Q: The target is a spore coat protein from a Bacillota bacterium, possibly a single domain of it, and the binder is a nanobody.

Target: MVQTQGLTPTESWFAHEQLSKEQLCLKKCGIYSNQIQDPQLKGSVQRLIDSCQRHVNALQGIVGQTNM

Starting nanobody: QVQLQESGGGLVQAGGSLRLSCAASERTLSNYAVGWFRQGPGKEREFAAAIYWRRGSTYYADSVKGRFTISRDNDKNTVYLQMNSLKPDDTAVYYCAAMREKRDPITGLYEVTIYWGQGTQVTVSS

A model of the two together, with the target as the first chain:
Amino acid sequence: MVQTQGLTPTESWFAHEQLSKEQLCLKKCGIYSNQIQDPQLKGSVQRLIDSCQRHVNALQGIVGQTNM
Amino acid sequence: QVQLQESGGGLVQAGGSLRLSCAASERTLSNYAVGWFRQGPGKEREFAAAIYWRRGSTYYADSVKGRFTISRDNDKNTVYLQMNSLKPDDTAVYYCAAMREKRDPITGLYEVTIYWGQGTQVTVSS
């Protein structure tokens, strides 16, 4: 059993698909954030950006361990 | 950038065979992993099979192992899914997906893009 190896095929597809979705989230939030004037909504969008960024950072480490 | 077109679906009797094709608009899939996913009536989309260009390996979900075979024709920029011994439970829309992982040479970070086809219906009657 290789304990330091990457993910199973299903886990690899999940990690990559999730990273792609989080990267899209950041792109969309960036576009819309510049158009939002309501302070409460702007704050909520910023919290979403922060969350997506944390997820991207975590997924980057996971994706880097795959043997794709 | 990449358009995927599935073909080869249809109606088949249980025990029969079908071959699905996934043709890419770009001439090369050399930097892509290509997979087949399926979504049956009232079910979530699930992984069926994949072929990885870097490792040269194929992978299958347990539910299709031994019955389905994924392959590539590099000259035609096409991936195939040969489905044998079909069962009614194999009834689903089958989607082709191509996944590209691009590493930024400056930051070392990965950018992942996934392209999906429109799907092709496979119906297996008893």

How does the starting design sit?

A: The structures and binding effects described here are all computed, not measured. Numbering runs sequentially along each chain, without an antibody scheme.

The nanobody lies against a mostly helical surface. Its F37, F47, A50, A97 and M99 gather around target W13, and its framework R45 forms a salt bridge with target E17. CDR2 reaches the target's tail at N67 and M68, while CDR3 stretches across target H16, L19, S20 and Q23 to Q60, V63 and G64. Each design is compared with the parent, meaning the best design so far.

Q: What does Y110→W do in CDR3?

A: Predicted affinity stays about level. Like tyrosine, tryptophan lies against target V63 and G64 and hydrogen-bonds through its backbone to Q23 and Q60. Small gains and losses appear elsewhere, but the larger ring finds no new partner. The parent keeps Y110.

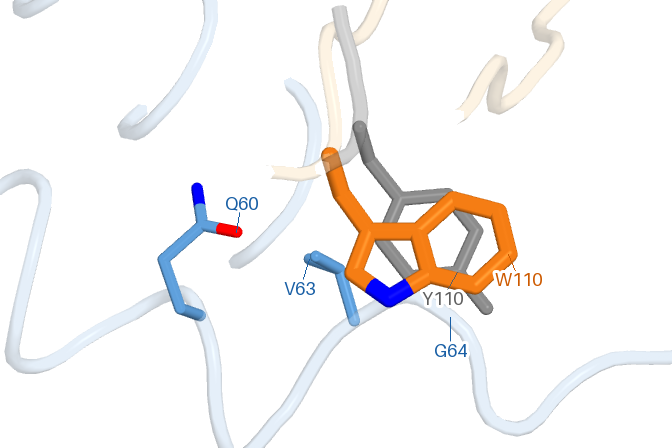
Y110→W beside target Q60, V63 and G64, with the old side chain in gray, the new one in orange and target residues in blue. Throughout, dashed lines are the polar contacts of just the one model drawn; the discussion ignores those that don't recur across predictions.

Q: And M99→L, also in CDR3?

A: The prediction shows no real difference. Leucine touches target W13, H16 and M68 just as methionine does, so one hydrophobic side chain seems to stand in for the other. M99 stays.

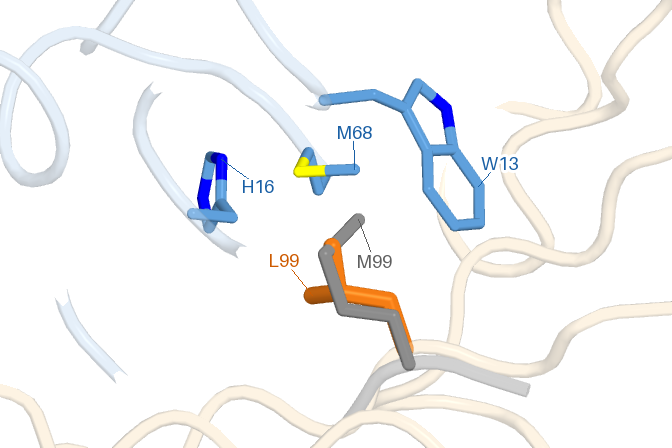
M99→L with target W13, H16 and M68.

Q: What about reversing a CDR3 charge with E101→R?

A: Predicted affinity rises sharply. Glutamate only hydrogen-bonds to target H16. Arginine keeps that bond, adds hydrogen bonds to T66 and the backbone of V63, and rests against M68. Its hydrogen-bond donors plausibly suit the end of a helix, where exposed backbone carbonyls would disfavor an acid, so removing the negative charge may matter as much as the new contacts. This design becomes the parent.

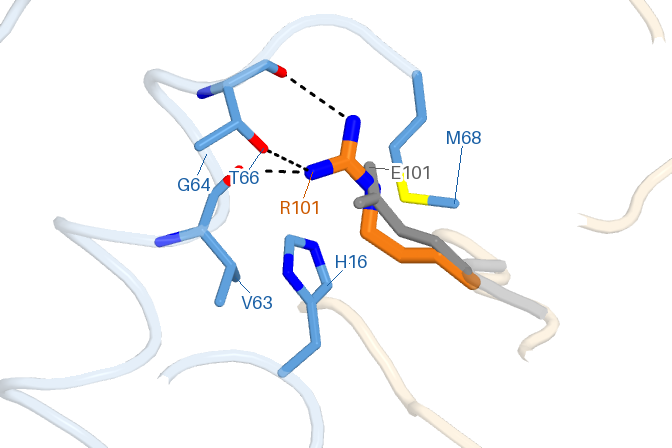
E101→R among target H16, V63, G64, T66 and M68.

Q: How does I114→F fare, late in CDR3?

A: It comes out ahead in the prediction. Isoleucine touches only target E17, whereas phenylalanine spans W13, H16 and E17, probably covering the helix face more fully. Binder A33 and Y52 gain contacts with W13, and W116 hydrogen-bonds to E17, though the R45 salt bridge and Y59's contact with target P9 are lost. F114 joins R101 in the parent.

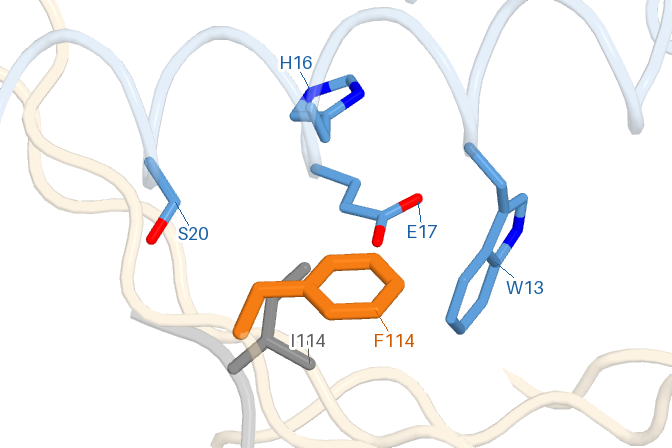
I114→F next to target W13, H16, E17 and S20.

Q: What happens with Y52→T in CDR2?

A: Predicted affinity is essentially unchanged. Tyrosine hydrogen-bonds to target W13 and touches both W13 and M68, while the short threonine makes no lasting contact. Those interactions evidently contribute less than their appearance suggests. The parent retains Y52.

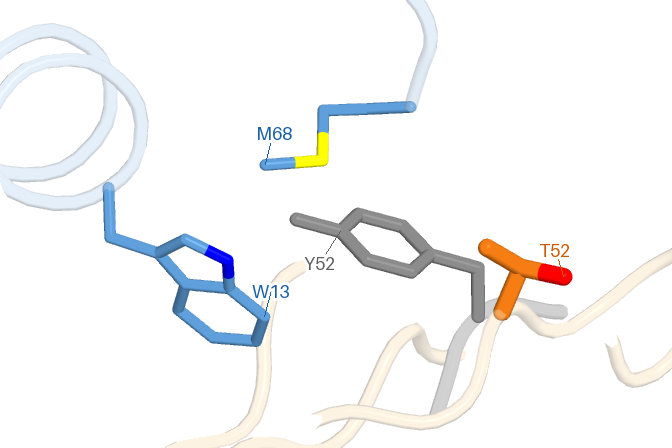
Y52→T near target W13 and M68.

Q: And an acid in CDR3, F114→E?

A: Predicted affinity falls steeply. Glutamate gives up the ring's contacts with target W13 and H16 and puts a negative charge close to E17. It forms a salt bridge with target K21, but that apparently cannot offset the repulsion and lost coverage. Binder A33 also loses W13, and Y52 its hydrogen bond there. F114 remains.

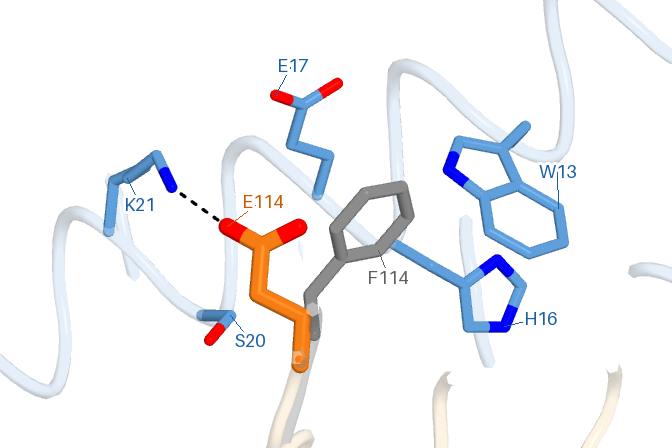
F114→E with target W13, H16, E17, S20 and K21.

Q: What does Y110→H give?

A: It is about even with the parent in the prediction. Histidine preserves the backbone hydrogen bonds to target Q23 and Q60 and the contacts with V63 and G64. Backbone bonds need no particular side chain, which may explain the tolerance. Y110 stays.

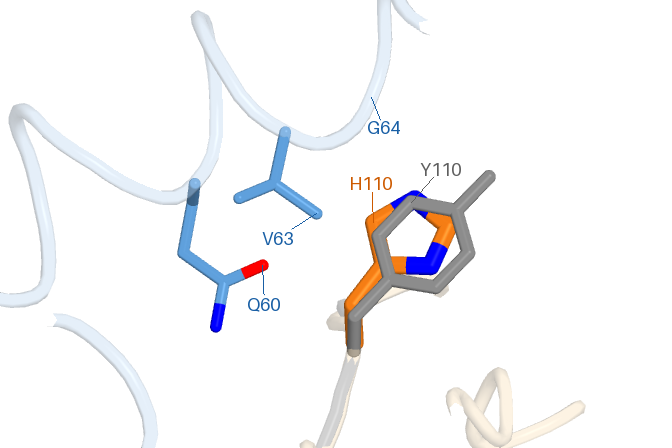
Y110→H beside target Q60, V63 and G64.

Q: How about R101→N?

A: Predicted affinity hardly moves. Asparagine still hydrogen-bonds to target H16 and touches V63 and M68, but loses arginine's hydrogen bonds to T66 and the V63 backbone. Binder A33 and R54 pick up contacts with M68. A positive charge thus seems unnecessary, and the advantage over glutamate may lie in bonding to H16 without a negative charge. R101 is kept.

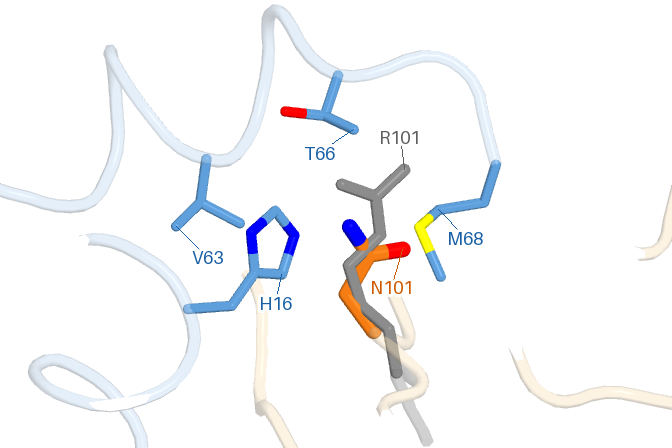
R101→N among target H16, V63, T66 and M68.

Q: What is the effect of F114→P?

A: The design comes out far behind in the prediction. Proline touches only target S20, abandoning W13, H16 and E17, and binder A33 and A50 lose contact with W13 too. Proline also restricts the backbone and lacks an amide hydrogen, which could compound the loss of the aromatic ring. The parent keeps F114.

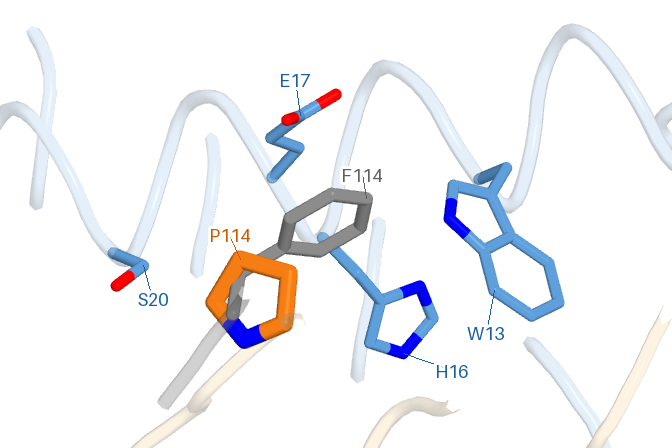
F114→P with target W13, H16, E17 and S20.

Q: And M99→K?

A: Predicted affinity is higher. Lysine lies along target W13 and H16 as methionine does, but replaces the nonpolar contact with M68 by a hydrogen bond to its backbone. A hydrocarbon stem with a polar tip may be what helps, since leucine offers no such tip and brings no gain. Elsewhere, binder F47 bonds to target T10, Y59 meets M68 and W116 meets F14, while R101 loses a hydrogen bond to T66. K99 is carried forward with R101 and F114.

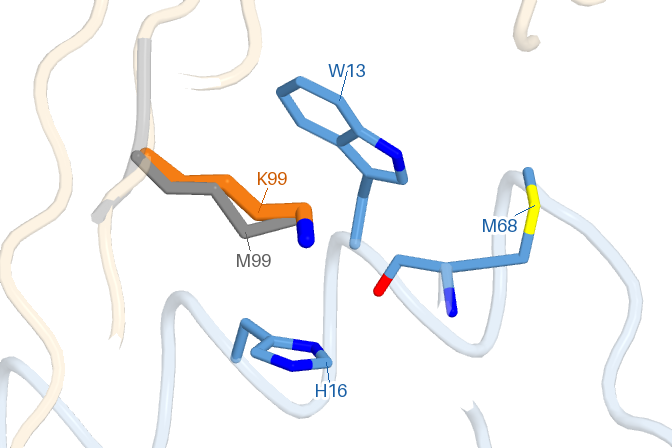
M99→K against target W13, H16 and M68.

Q: What does L109→Y do in CDR3?

A: It leaves predicted affinity much the same. Leucine touches target Q60, and tyrosine adds a contact with V56 and a hydrogen bond to N57. These bring no clear benefit, perhaps because polar groups at the rim can bond to water just as well. L109 stays.

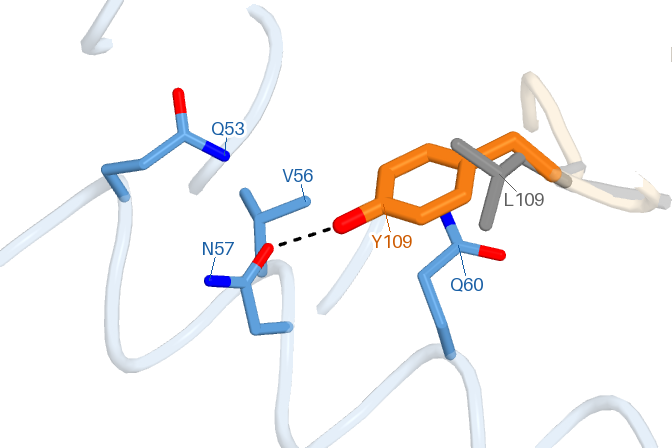
L109→Y alongside target Q53, V56, N57 and Q60.

Q: And A33→L, in CDR1?

A: The prediction puts it level with the parent. Leucine keeps alanine's contact with target W13 and extends to N67 and M68. However, binder Y52 loses M68, and K99's hydrogen bond moves from the backbone of M68 to that of N67. The tail seems to rearrange around the added bulk without net gain. A33 is retained.

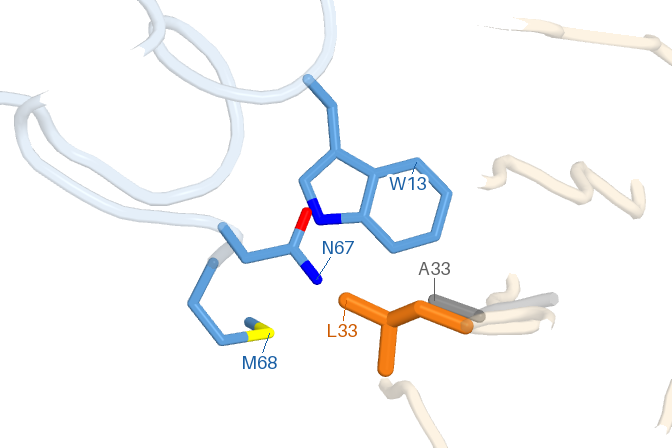
A33→L with target W13, N67 and M68.

Q: How does V112→F in CDR3 turn out?

A: Predicted affinity is much lower. Valine nestles against target H16, L19 and S20, with backbone hydrogen bonds to S20 and Q23. Phenylalanine also reaches Q60 and V63, but the bond to S20 disappears, and binder R101 loses its hydrogen bonds to H16 and the V63 backbone. The ring probably crowds the site and displaces its neighbor. V112 remains.

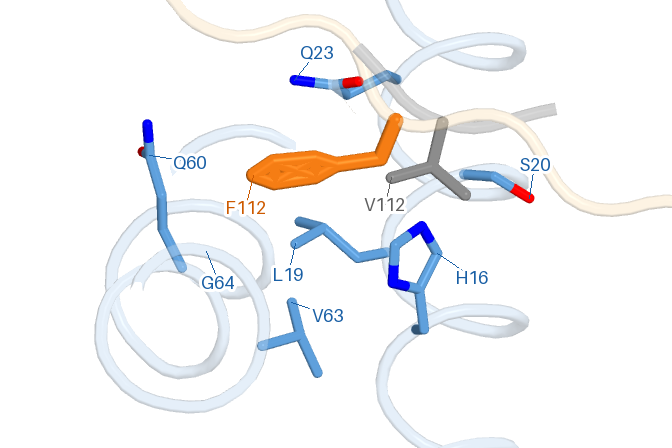
V112→F amid target H16, L19, S20, Q23, Q60, V63 and G64.

Q: What about F114→H?

A: There is a large fall in predicted affinity. Histidine keeps the contact with target E17 and the parent's backbone hydrogen bond to S20, but no longer reaches W13 or H16. Binder R101 loses its bond to H16, and F47 loses T10. A smaller, more polar ring appears to be a poor substitute for a broad hydrophobic one. F114 stays.

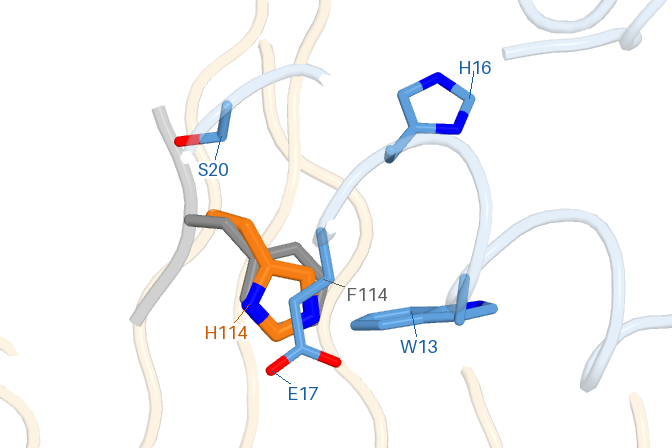
F114→H next to target W13, H16, E17 and S20.

Q: And R101→I?

A: It comes out behind in the prediction. Isoleucine touches target H16 but cannot make arginine's hydrogen bonds to H16 or the backbones of V63 and T66. Binder K99 bonds to H16 instead, apparently without making up the loss. Given asparagine's result, this position seems to prefer a polar, non-acidic side chain. R101 is kept.

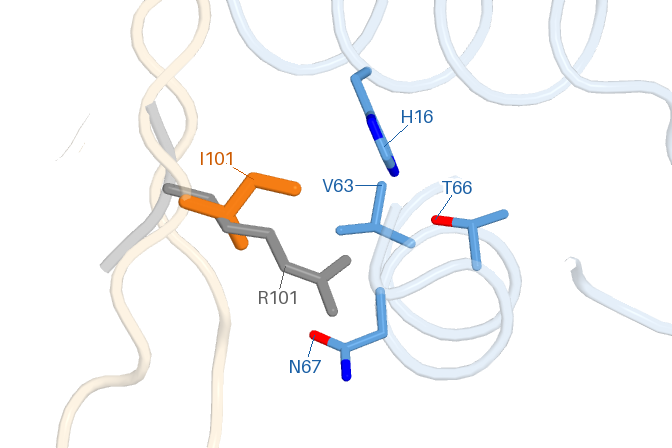
R101→I with target H16, V63, T66 and N67.

Q: What comes of T113→L in CDR3?

A: Predicted affinity holds steady. Threonine and leucine both merely graze target S20, so the added hydrophobic surface has little to work with. The parent keeps T113.

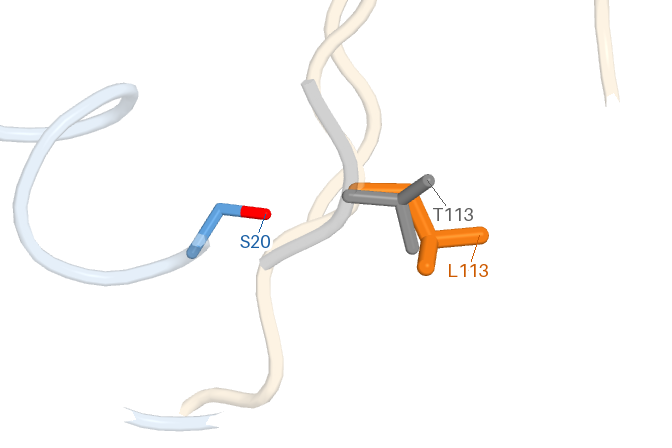
T113→L near target S20.

Q: How does V112→A compare?

A: Predicted affinity falls. Alanine retains the contacts with target H16, L19 and S20 and the backbone bonds to S20 and Q23. Yet binder R101 loses its bond to H16, and both R101 and Y110 lose their side-on contact with V63, despite new backbone bonds from R100 and T113 to H16. Alanine probably underfills the space that phenylalanine overfills. V112 stays.

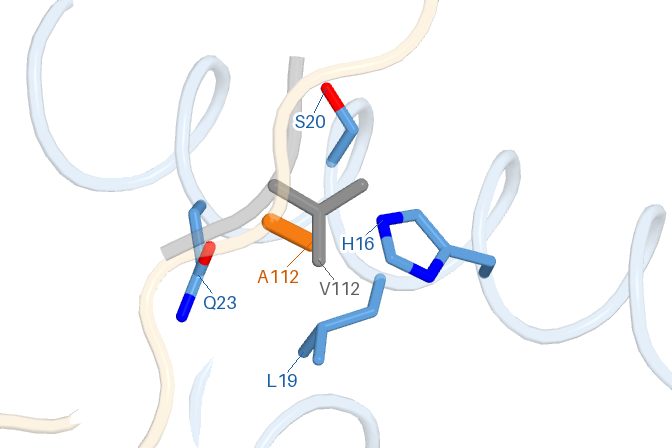
V112→A against target H16, L19, S20 and Q23.

Q: And L109→T?

A: The prediction is practically unchanged. Threonine touches target Q60 just as leucine does. Together with the tyrosine result, this suggests that neither size nor polarity matters much here. L109 remains.

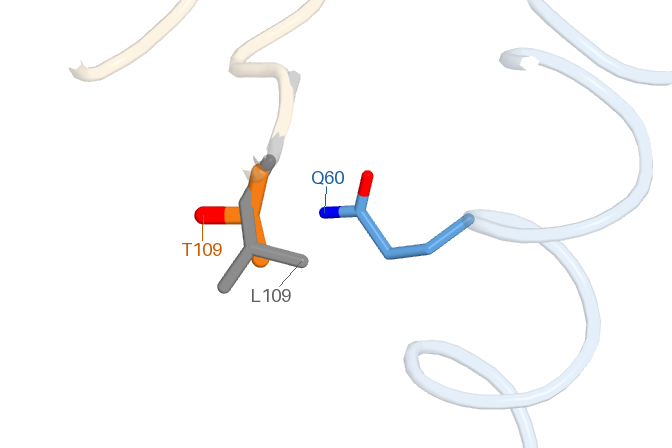
L109→T beside target Q60.

Q: What does Y110→F do?

A: Predicted affinity is about the same. Phenylalanine keeps the backbone hydrogen bonds to target Q23 and Q60 and the contact with V63, losing only G64. The hydroxyl seems dispensable, and Y110 stays in the parent.

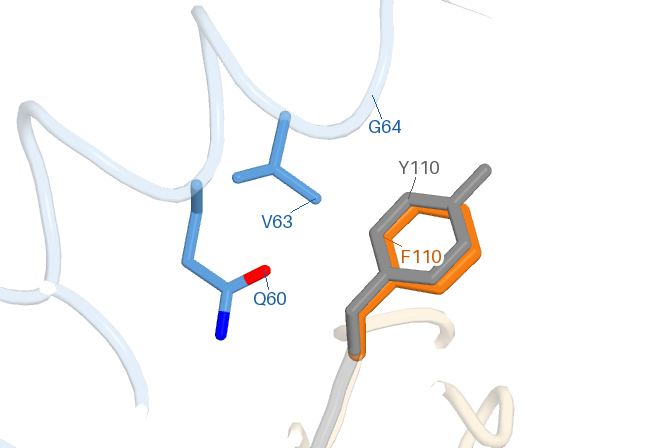
Y110→F with target Q60, V63 and G64.

Q: Which design is best overall?

A: The one carrying M99→K + E101→R + I114→F, all in CDR3. Its predicted affinity is far higher than the starting design's, and its interface is modelled with confidence.

Final nanobody: QVQLQESGGGLVQAGGSLRLSCAASERTLSNYAVGWFRQGPGKEREFAAAIYWRRGSTYYADSVKGRFTISRDNDKNTVYLQMNSLKPDDTAVYYCAAKRRKRDPITGLYEVTFYWGQGTQVTVSS

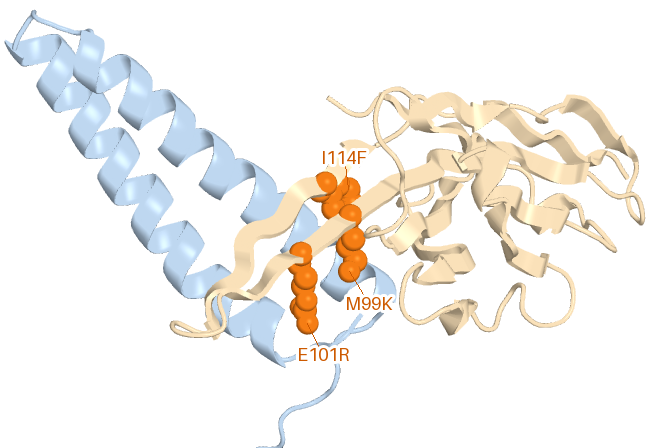
The whole final complex, with the target in pale blue, the binder in pale orange and side chains that differ from the start as orange spheres.

Q: What does this target want from a binder?

A: The predictions favor close coverage of the helix face bearing target W13, H16, E17, L19 and S20. Binder A33, F37, A50 and A97 surround W13, W116 meets F14 and E17, and E111 forms a salt bridge with K27, though most of these positions are untested.

The clearest preferences lie in CDR3. Position 114 favors a broad hydrophobic ring across W13, H16 and E17, and position 112 a compact branched side chain such as valine. Position 101 favors a non-acidic hydrogen-bonding partner for H16, either arginine or asparagine. At 99, lysine suits the site, with its stem along W13 and its tip near the target's tail. Position 110 bonds through its backbone and accepts every aromatic residue tried, while 33, 52, 109 and 113 tolerate the substitutions made.

The predictions argue against glutamate, proline or histidine at 114, phenylalanine or alanine at 112, and an acidic or purely hydrophobic side chain at 101. Extra contacts at the rim bring no clear predicted gain, and added bulk that disturbs the arrangement around target H16 is best avoided.